Client: The target is a SnoaL-like domain-containing protein and the binder is a nanobody, each numbered straight along its chain.
Target sequence: MTTRTSDARAVLERYLDALTEGRLDAIADSFTEDATWCLHGDLPLSGIRWGREDIMSFLVGAGSLYEPGTQQFDFGTLIAEGDTAVLEWRVRGIASATGLPYDNEYCGIFEIVDGRISAVREYLDSLHASEVLFTPERV
Starting binder, the first parent sequence: QVQLQESGGGLVQPGGSLRLSCAASGSTISDSPVGWYRQAPGKQREPVAISLNAGITLYAEPVKGRFTISRDNAQNKVYLQMNSLKPEDTAVYYCWLLKVQRFEYSWGQGTQVTVSS

The two are predicted to dock like this:
């Protein structure tokens, strides 16, 4: 009997700590070199990132969507089994583009390989994100 | 289109200093995340220092206290002051900018920094 459930949870928790503290090197080291991150939907930031470099640009860019000091993460349900973890979380903040309050709920599936995240599939309320985080492109 | 041009790289001895500069054209940097990535030989390009917006900066741990990122919004430039340089800082340094509205990244051509005796 393995303790892979605790290993996957530990990997994810370490990543979340690095993310909330803004530690660029620790965040990058949480991913395998060929990792993927898919944010589902049709937002400007939706789509698949290929590799650690692309993921880091995505994560840094996502962090810039909020007025300084207003972004708040609340981590919720975490279920881990084998090399897979599922996390629900909430993000609140003031959107830089619109000045409106943002409050959204997310779910992500994290796949773990050799103590690092190898794939993420992320879901959120795209309508809320579209209306609050992004300025309409044009009329 | 946004274009980024780095300068200030070169050869320097360990313990030395360099100041990298990145001039942006085609867009103002005022409200854009900007920063520096580096790529060492045999490694993937990684973030080093990022200025998200006014007042928020992020650093990779190996460079904290030695490197300082700064902006000049009036001249549309971003800088990286690199002090106490070490051989492991040897890399091509790339300027990076995100246009948040379309979530599009722009990269410079890169400037080589070599730290060796």
């Amino acid at each position: 009997m393995t303790t892979r459930t605790s290993d996957a949870r530990a990997v994810l928790e370490r990543y979340l700590d690095a993310l909330t503290e803004g530690r660029l090197d620790a965040i990058a080291d949480s991913f395998t070199e060929d990792a993927t991150w898919c944010l589902h939907g049709d937002l400007p930031l939706s789509g698949i990132r290929w590799g650690r470099e692309d993921i880091m640009s995505f994560l840094v860019g996502a962090g810039s969507l909020y007025e300084p000091g207003t972004q708040q993460f609340d981590f919720g349900t975490l279920i881990a089994e084998g090399d897979t973890a599922v996390l629900e979380w909430r993000v609140r903040g003031i959107a830089s583009a619109t000045g409106l309050p943002y409050d959204n709920e997310y779910c992500g599936i994290f796949e773990i390989v050799d103590g690092r995240i190898s794939a993420v599939r992320e879901y959120l309320d795209s309508l809320h994100a579209s209306e609050v985080l992004f300025t309409p492109e044009r009329v | 289109q946004v274009q980024l041009q780095e300068s200030g790289g070169g050869l320097v001895q360990p313990g030395g200093s360099l100041r990298l500069s990145c001039a942006a054209s085609g867009s103002t940097i005022s409200d854009s995340p900007v920063g520096w990535y580096r790529q060492a030989p045999g490694k993937q390009r990684e973030p080093v220092a990022i200025s998200l917006n006014a007042g928020i900066t992020l650093y990779a741990e190996p460079v904290k206290g030695r490197f300082t990122i700064s902006r000049d919004n009036a001249q549309n430039k971003v800088y990286l002051q690199m002090n106490s340089l070490k051989p492991e800082d040897t890399a091509v340094y790339y300027c990076w900018l995100l246009k948040v509205q379309r979530f599009e990244y722009s990269w410079g051509q890169g400037t080589q920094v070599t730290v060796s005796s």

Consultant: Every structure and effect discussed here is what a prediction model expects, not a measurement, and real binding may differ.

Client: The first round puts isoleucine in place of Leu52, threonine in place of Leu58 and isoleucine in place of Trp96. Is this variant predicted to bind better or worse than the parent sequence?

Consultant: Far worse, by prediction. Leu52 and Leu58 sit in the second binding loop, CDR2. In the parent, Leu52 meets the target's Val60 and Ser64, and Leu58 meets Gly22 and Leu24. Trp96, in CDR3, packs against Ser57 and Val60 and hydrogen-bonds to Ser57. The variant has no reliable predicted placement, so its new contacts are unknown. Isoleucine is smaller than tryptophan and not aromatic, so it probably covers less of that patch.

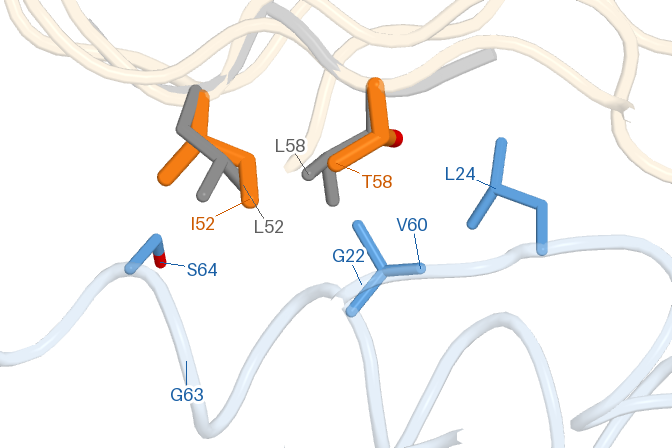
Isoleucine in place of Leu52 and threonine in place of Leu58, laid onto the earlier pose, with old side chains gray, new ones orange and target residues, including Leu24, Val60 and Ser64, blue. The close-ups each come from a single predicted structure, whose polar contacts are dashed; the discussion ignores those that don't recur across predictions.

Client: The parent sequence is unchanged. The next round has threonine in place of Ile50, phenylalanine in place of Leu52 and threonine in place of Arg102. Does predicted binding rise?

Consultant: No, it is predicted to fall sharply. Ile50, in CDR2, rests on the target's Val60, beside Leu52's contacts with Val60 and Ser64. Arg102, in CDR3, only grazes Pro44 and Glu137. The model cannot place the variant with confidence. One likely problem is polarity: threonine is a poorer match than isoleucine for nonpolar Val60.

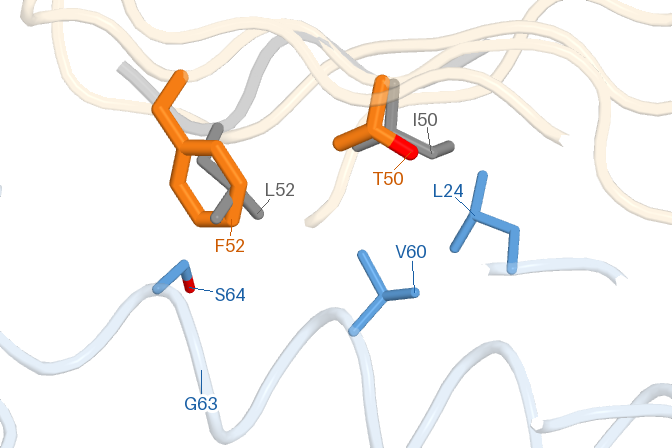
Phenylalanine in place of Leu52 and threonine in place of Ile50, laid onto the earlier pose near the target's Leu24, Val60 and Ser64.

Client: Still from the starting sequence: tyrosine in place of Leu52, tryptophan in place of Ala54 and leucine in place of Gln101. Do these mutations improve, impair or maintain binding?

Consultant: They likely impair it, and the predicted loss is large. Ala54, in CDR2, has only a light touch on the target's Pro68. Gln101, in CDR3, packs on Thr135 and hydrogen-bonds to its backbone. No trustworthy pose emerges for the variant. Leucine's nonpolar side chain cannot replace that hydrogen bond, which may contribute to the loss.

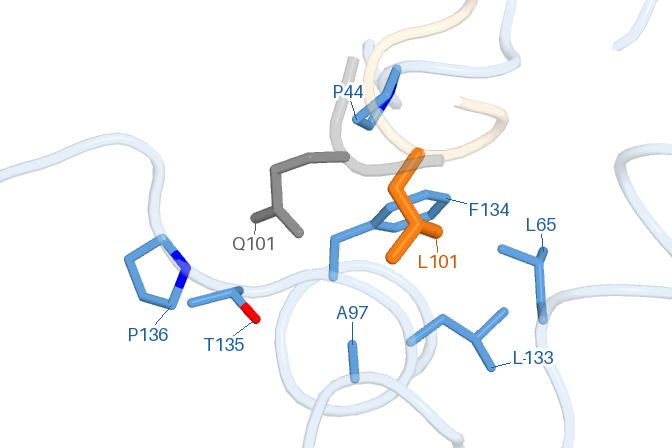
Leucine in place of Gln101, laid onto the earlier pose near the target's Leu65, Phe134 and Thr135.

Client: Now leucine in place of Thr57, in CDR2, and glutamine in place of Phe103, in CDR3. Does the pair make the predicted association less stable?

Consultant: No, the association is predicted to become much more stable, so both mutations enter the parent sequence. Phe103 packs on the target's Pro44, Leu45, Phe58, Gly61 and Ala62. Gln103 keeps Leu45 and adds hydrogen bonds to Arg49 and to the backbone of Pro44. Its polar side chain plausibly suits that mixed surface better. Position 57 shows no steady contact before or after. Elsewhere, the binder's Gln44 gains a hydrogen bond to Arg52, while Tyr37 loses one to Ser57. The two mutations come together, so neither can claim the gain.

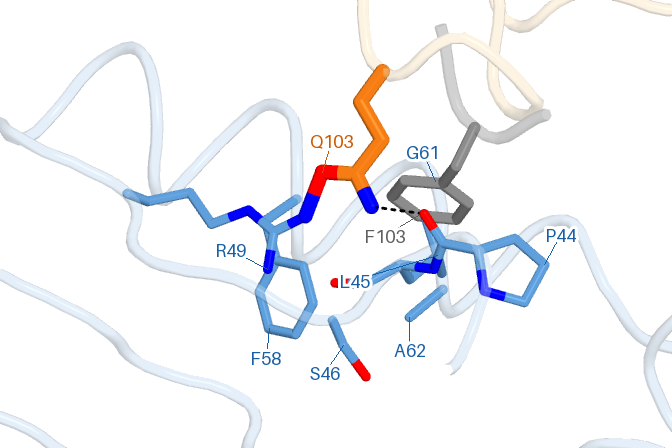
Glutamine in place of Phe103, with the target's Pro44, Leu45, Arg49 and Phe58.

Client: From that new parent sequence, take leucine in place of Ile50, valine in place of Ala54 and isoleucine in place of Leu58. How would you categorise the set?

Consultant: Strongly affinity-reducing, by prediction. In the new parent, Ile50 packs on the target's Leu24 and Val60, Ala54 on Pro68 and Leu58 on Leu24. All three replacements are nonpolar too, yet the model loses confidence in the pose. The contacts do not explain why such modest changes cost so much.

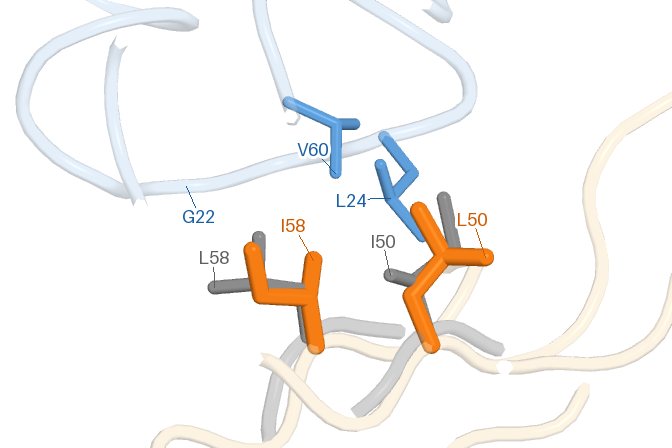
Leucine in place of Ile50 and isoleucine in place of Leu58, near the target's Gly22, Leu24 and Val60.

Client: Same parent sequence, now with lysine in place of Leu58, phenylalanine in place of Tyr59 and tryptophan in place of Tyr105. Is it predicted to bind better or worse?

Consultant: Much worse, according to the model. Leu58 packs on the target's Leu24, and its neighbour Tyr59 pairs with Leu24 backbone to backbone. Tyr105, in CDR3, packs on Asp54 and Ser57 and hydrogen-bonds to Asp54. The variant's pose is too uncertain to read. Lysine sets a positive charge against nonpolar Leu24, a probable mismatch, though the other two mutations may matter as well.

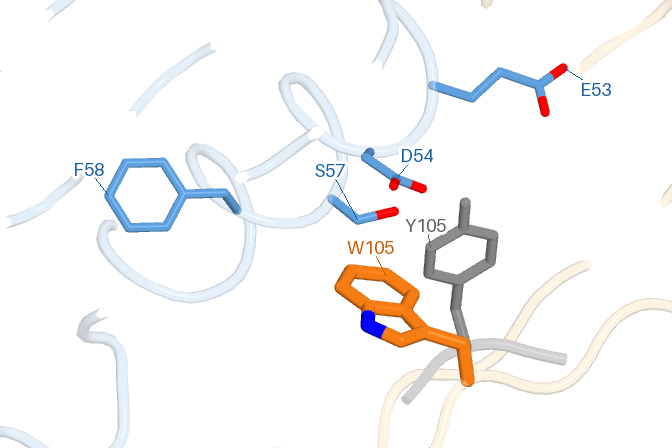
Tryptophan in place of Tyr105, laid onto the earlier pose near the target's Glu53, Asp54 and Ser57.

Client: Next come glycine in place of Gln103 and threonine in place of Tyr105, on the same parent sequence. Does predicted binding rise?

Consultant: No, it is predicted to fall, clearly but less steeply than in the rounds before. This variant does have a readable pose. Gly103 merely brushes the target's Pro44 and Leu45, and the hydrogen bonds to Arg49 and Pro44 are gone. Thr105 hydrogen-bonds to Ser57 but loses Asp54. The binder's Gln44 also gives up its bonds to Glu33 and Arg52. Glycine has no side chain to reach with, which probably accounts for part of the loss.

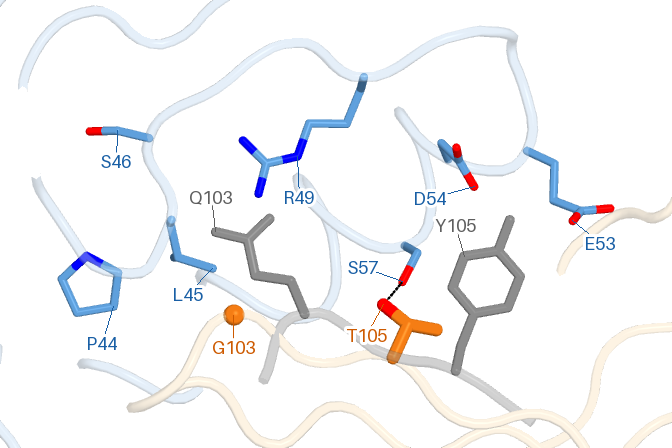
Glycine in place of Gln103 and threonine in place of Tyr105, near the target's Pro44, Arg49, Asp54 and Ser57.

Client: The parent sequence stands. What about isoleucine in place of Leu52, lysine in place of Asn53 and valine in place of Leu58: improved, impaired or maintained?

Consultant: Likely impaired, and severely. In this parent, Leu52 lightly touches the target's Val60, Gly63 and Ser64, Asn53 grazes Ser64, and Leu58 packs on Leu24. The model finds no dependable arrangement for the variant. Two of the swaps keep a nonpolar side chain and the third alters a marginal contact, so the contacts alone do not account for the size of the drop.

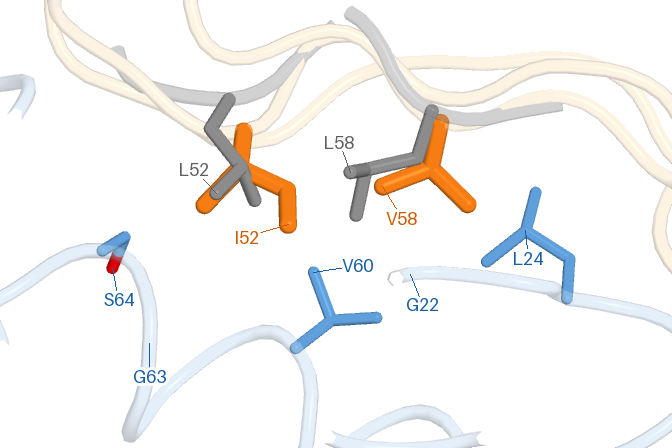
Isoleucine in place of Leu52 and valine in place of Leu58, laid onto the earlier pose near the target's Leu24, Val60 and Ser64.

Client: Then lysine in place of Pro33, tyrosine in place of Asn53 and threonine in place of Val100. Is the predicted association less stable?

Consultant: Yes, far less stable. Pro33, in CDR1, packs on the target's Val60, while Val100, in CDR3, packs on Gly61. Asn53 has little contact to lose. Where the new side chains settle remains unclear. Lysine brings a positive charge to nonpolar Val60, which is a plausible source of trouble.

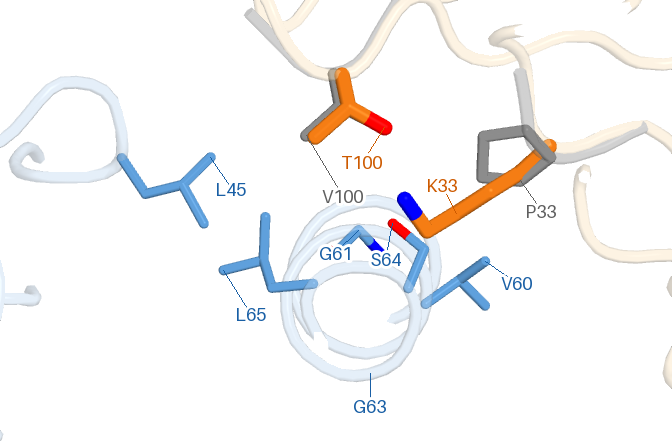
Lysine in place of Pro33 and threonine in place of Val100, laid onto the earlier pose near the target's Val60, Gly61 and Ser64.

Client: On the same parent sequence, categorise arginine in place of Asn53, arginine in place of Leu98 and glutamine in place of Tyr105.

Consultant: Affinity-reducing, with a large predicted effect. Leu98, in CDR3, packs on the target's Ser57, near Tyr105's contacts with Ser57 and Asp54. Asn53 again offers only a light touch on Ser64. The variant's interface cannot be modelled reliably. Arg98 replaces a nonpolar side chain with a longer, charged one, which may be costly to bury.

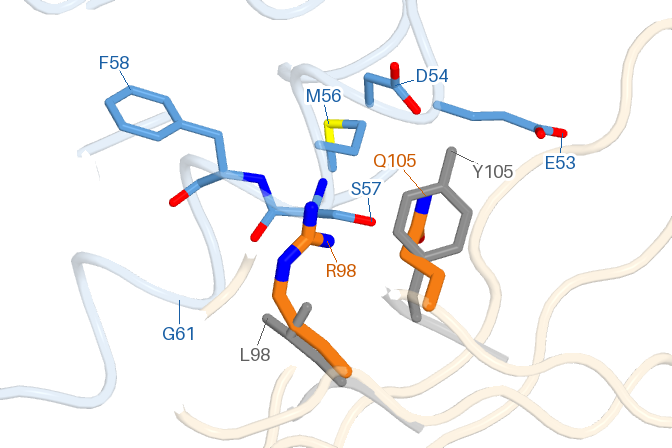
Arginine in place of Leu98 and glutamine in place of Tyr105, laid onto the earlier pose near the target's Asp54, Ser57 and Gly61.

Client: Here is a set at the edge: tyrosine in place of Asn53, valine in place of Ile56 and glutamate in place of Gln101. Better or worse than the parent sequence?

Consultant: Much worse, the model predicts. Yet the parent has little at stake here: Asn53 grazes the target's Ser64, Ile56 grazes Pro68, and Gln101 no longer holds a steady contact. With no confident structure for the variant, the contacts leave this result unexplained.

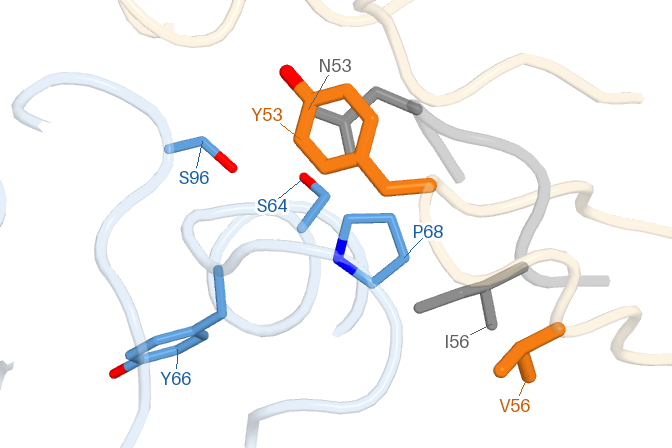
Tyrosine in place of Asn53 and valine in place of Ile56, near the target's Ser64, Tyr66 and Pro68.

Client: Now aspartate in place of Tyr59, isoleucine in place of Val100 and leucine in place of Tyr105. Does predicted binding rise or fall?

Consultant: It falls a long way. The parent has Tyr59's backbone paired with that of the target's Leu24, Val100 packed on Gly61, and Tyr105 bonded to Asp54. Leu105 cannot make that side-chain hydrogen bond, but the contacts do not show whether this is what matters. The variant's own pose is unresolved.

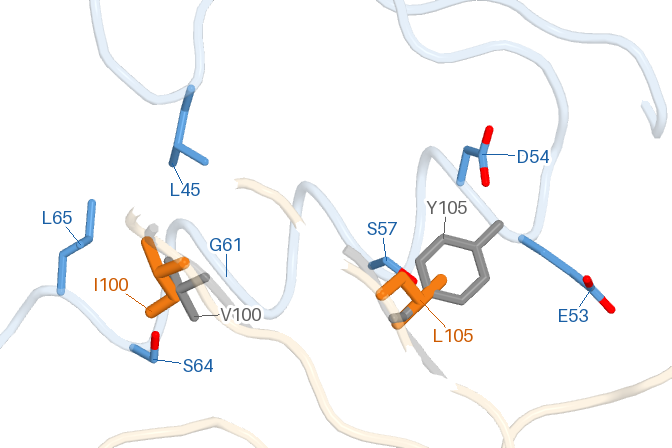
Isoleucine in place of Val100 and leucine in place of Tyr105, near the target's Asp54, Ser57 and Gly61.

Client: With the parent sequence still unchanged, do tyrosine in place of Ile50 and methionine in place of Gln103 improve, impair or maintain binding?

Consultant: They likely impair it badly. Ile50 packs on the target's Leu24 and Val60; Gln103 packs on Leu45 and hydrogen-bonds to Arg49 and the backbone of Pro44. The model offers no firm pose for the pair. Methionine is flexible but nonpolar, so it probably cannot make up for glutamine's hydrogen bonds.

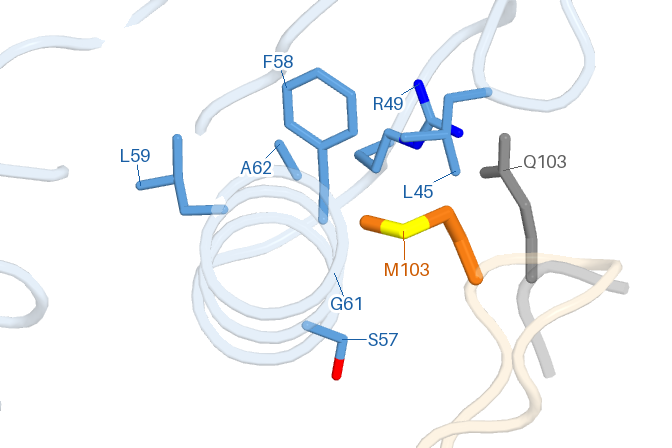
Methionine in place of Gln103, laid onto the earlier pose near the target's Leu45, Arg49 and Phe58.

Client: Arginine goes in twice next, in place of Pro33 and in place of Tyr59. Does this make the predicted association less stable?

Consultant: Yes, by a wide margin. Pro33 packs on the target's Val60, and Tyr59 contributes its backbone pairing with Leu24. The model cannot say where either arginine ends up. As with lysine at position 33, a positive charge facing Val60 looks unfavorable, though Arg59 may share the blame.

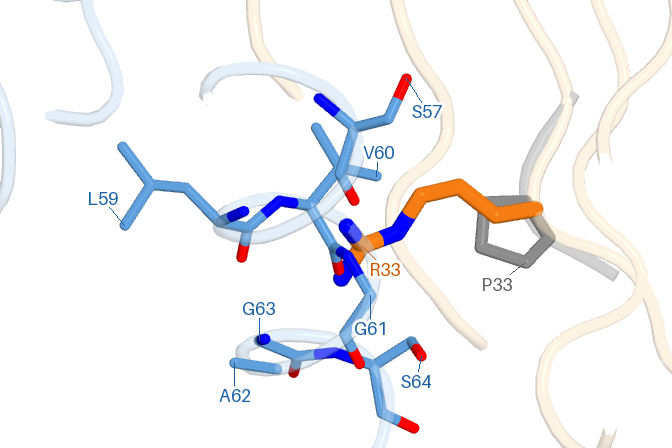
Arginine in place of Pro33, laid onto the earlier pose near the target's Val60, Gly61 and Ser64.

Client: Categorise this set on the same parent sequence: valine in place of Pro33, glutamate in place of Leu58 and phenylalanine in place of Gln103.

Consultant: Affinity-reducing, and strongly so in the prediction. The parent's contacts at risk are Pro33 with the target's Val60, Leu58 with Leu24, and Gln103 with Leu45, Arg49 and Pro44. Again there is no reliable pose. Phe103 restores the starting residue and cannot form glutamine's side-chain hydrogen bonds, a likely contributor among three changes.

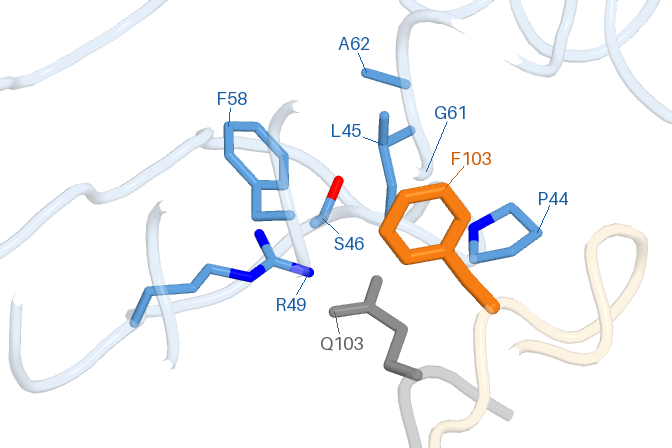
Phenylalanine in place of Gln103, near the target's Pro44, Leu45, Arg49 and Phe58.

Client: Consider asparagine in place of Ser32, in CDR1, with glycine in place of Leu58 and alanine in place of Tyr105. Is this predicted to bind better or worse?

Consultant: Better, by a clear margin, and all three mutations join the parent sequence. Position 32 has no steady contact either way. Gly58 barely reaches the target's Gly22 and Leu24, and Ala105 just touches Ser57, giving up the bond to Asp54. In return, the binder's Leu57 now packs on Leu24 and Val60, and Tyr59's backbone pairs with Gly22. The smaller side chains may leave room for Leu57, but no variant separates the three.

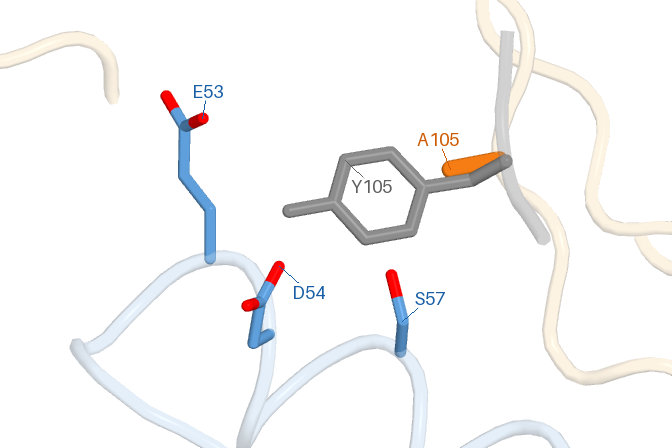
Alanine in place of Tyr105, near the target's Glu53, Asp54 and Ser57.

Client: From this updated parent sequence, try tyrosine in place of Gly58, threonine in place of Trp96 and phenylalanine in place of Gln103. Does predicted binding rise?

Consultant: No, it drops heavily. Gly58 has only faint contact, but Trp96 packs on the target's Ser57 and Val60, and Gln103 now packs on Leu45 and Phe58. The variant's pose is not dependable. Threonine is much smaller than tryptophan and lacks its aromatic ring, so it probably leaves Ser57 and Val60 less well covered.

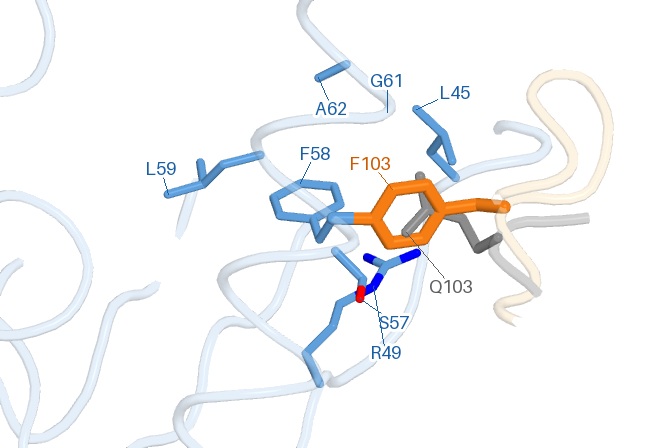
Phenylalanine in place of Gln103, near the target's Leu45, Arg49, Ser57 and Phe58.

Client: And alanine in place of Pro33, isoleucine in place of Leu52 and tyrosine in place of Gln101: do they improve, impair or maintain binding?

Consultant: They likely improve it, by a clear step, and all three are carried forward. Ala33 touches the target's Val60 and Ser64 only lightly, while Ile52 packs on Ser64. The largest change is at 101, where glutamine had no steady contact: Tyr101 packs on Leu65, Ala97, Phe134 and Arg138 and hydrogen-bonds to Arg138. A broad aromatic side chain with a polar hydroxyl plausibly suits that mix, though the three mutations are not tested apart.

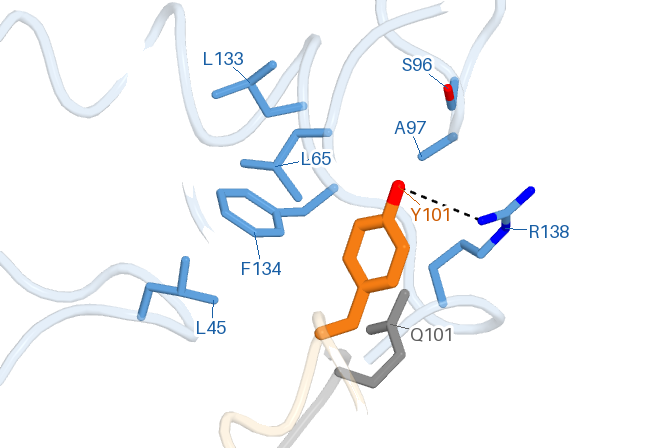
Tyrosine in place of Gln101, near the target's Leu65, Ala97, Phe134 and Arg138.

Client: So which sequence is the overall best?

Consultant: This last one, predicted to bind far better than the starting sequence. It carries Asn32, Ala33, Ile52, Leu57, Gly58, Tyr101, Gln103 and Ala105.
Best sequence: QVQLQESGGGLVQPGGSLRLSCAASGSTISDNAVGWYRQAPGKQREPVAISINAGILGYAEPVKGRFTISRDNAQNKVYLQMNSLKPEDTAVYYCWLLKVYRQEASWGQGTQVTVSS

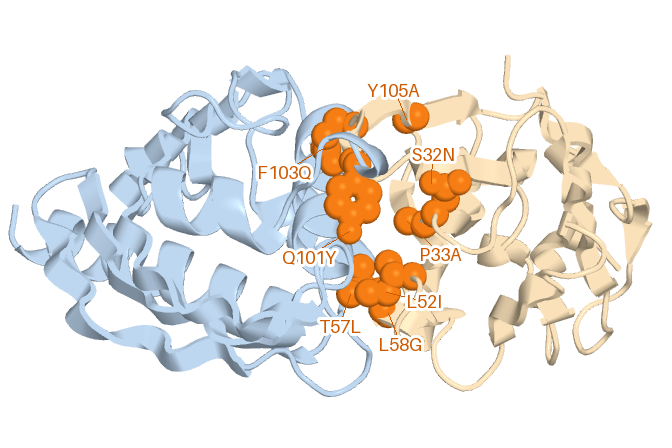
The whole complex, target pale blue and binder pale orange, with the side chains that differ from the start as orange spheres.

Client: What does this target want from a binder?

Consultant: The predictions favor a nonpolar centre with polar contacts around it. Ile50 and Leu57 cover the target's Val60, with Ile50 also on Leu24; threonine, leucine and tyrosine at 50 all appear in losing sets. Trp96 and Leu98 cover Ser57 and Val60. Keep 96 broad and aromatic, and avoid arginine at 98.

At 103, glutamine is favored: glycine, methionine and phenylalanine all sit in sets that lose to it. At 101, tyrosine is the promising choice, reaching Phe134 and Arg138, whereas leucine and glutamate appear in losing sets. Small residues fit the best design at 33, 58 and 105. Charge at 33 or 58 coincides with large losses, but so do some uncharged choices.

Context matters too. Isoleucine at 52 fails in two sets and succeeds in a third, so it cannot be judged alone. Val100, on Gly61 and Ser64, is best left as it is, since threonine and isoleucine there both come with losses.

The framework helps throughout: Arg45 forms a salt bridge with Glu53, Gln44 hydrogen-bonds to Glu33 and Arg52, and Pro47 packs on Leu24 and Ala28. None of these three is ever varied, so keeping them is a sensible default, not a tested rule. Because every round combines mutations, each of these preferences remains provisional.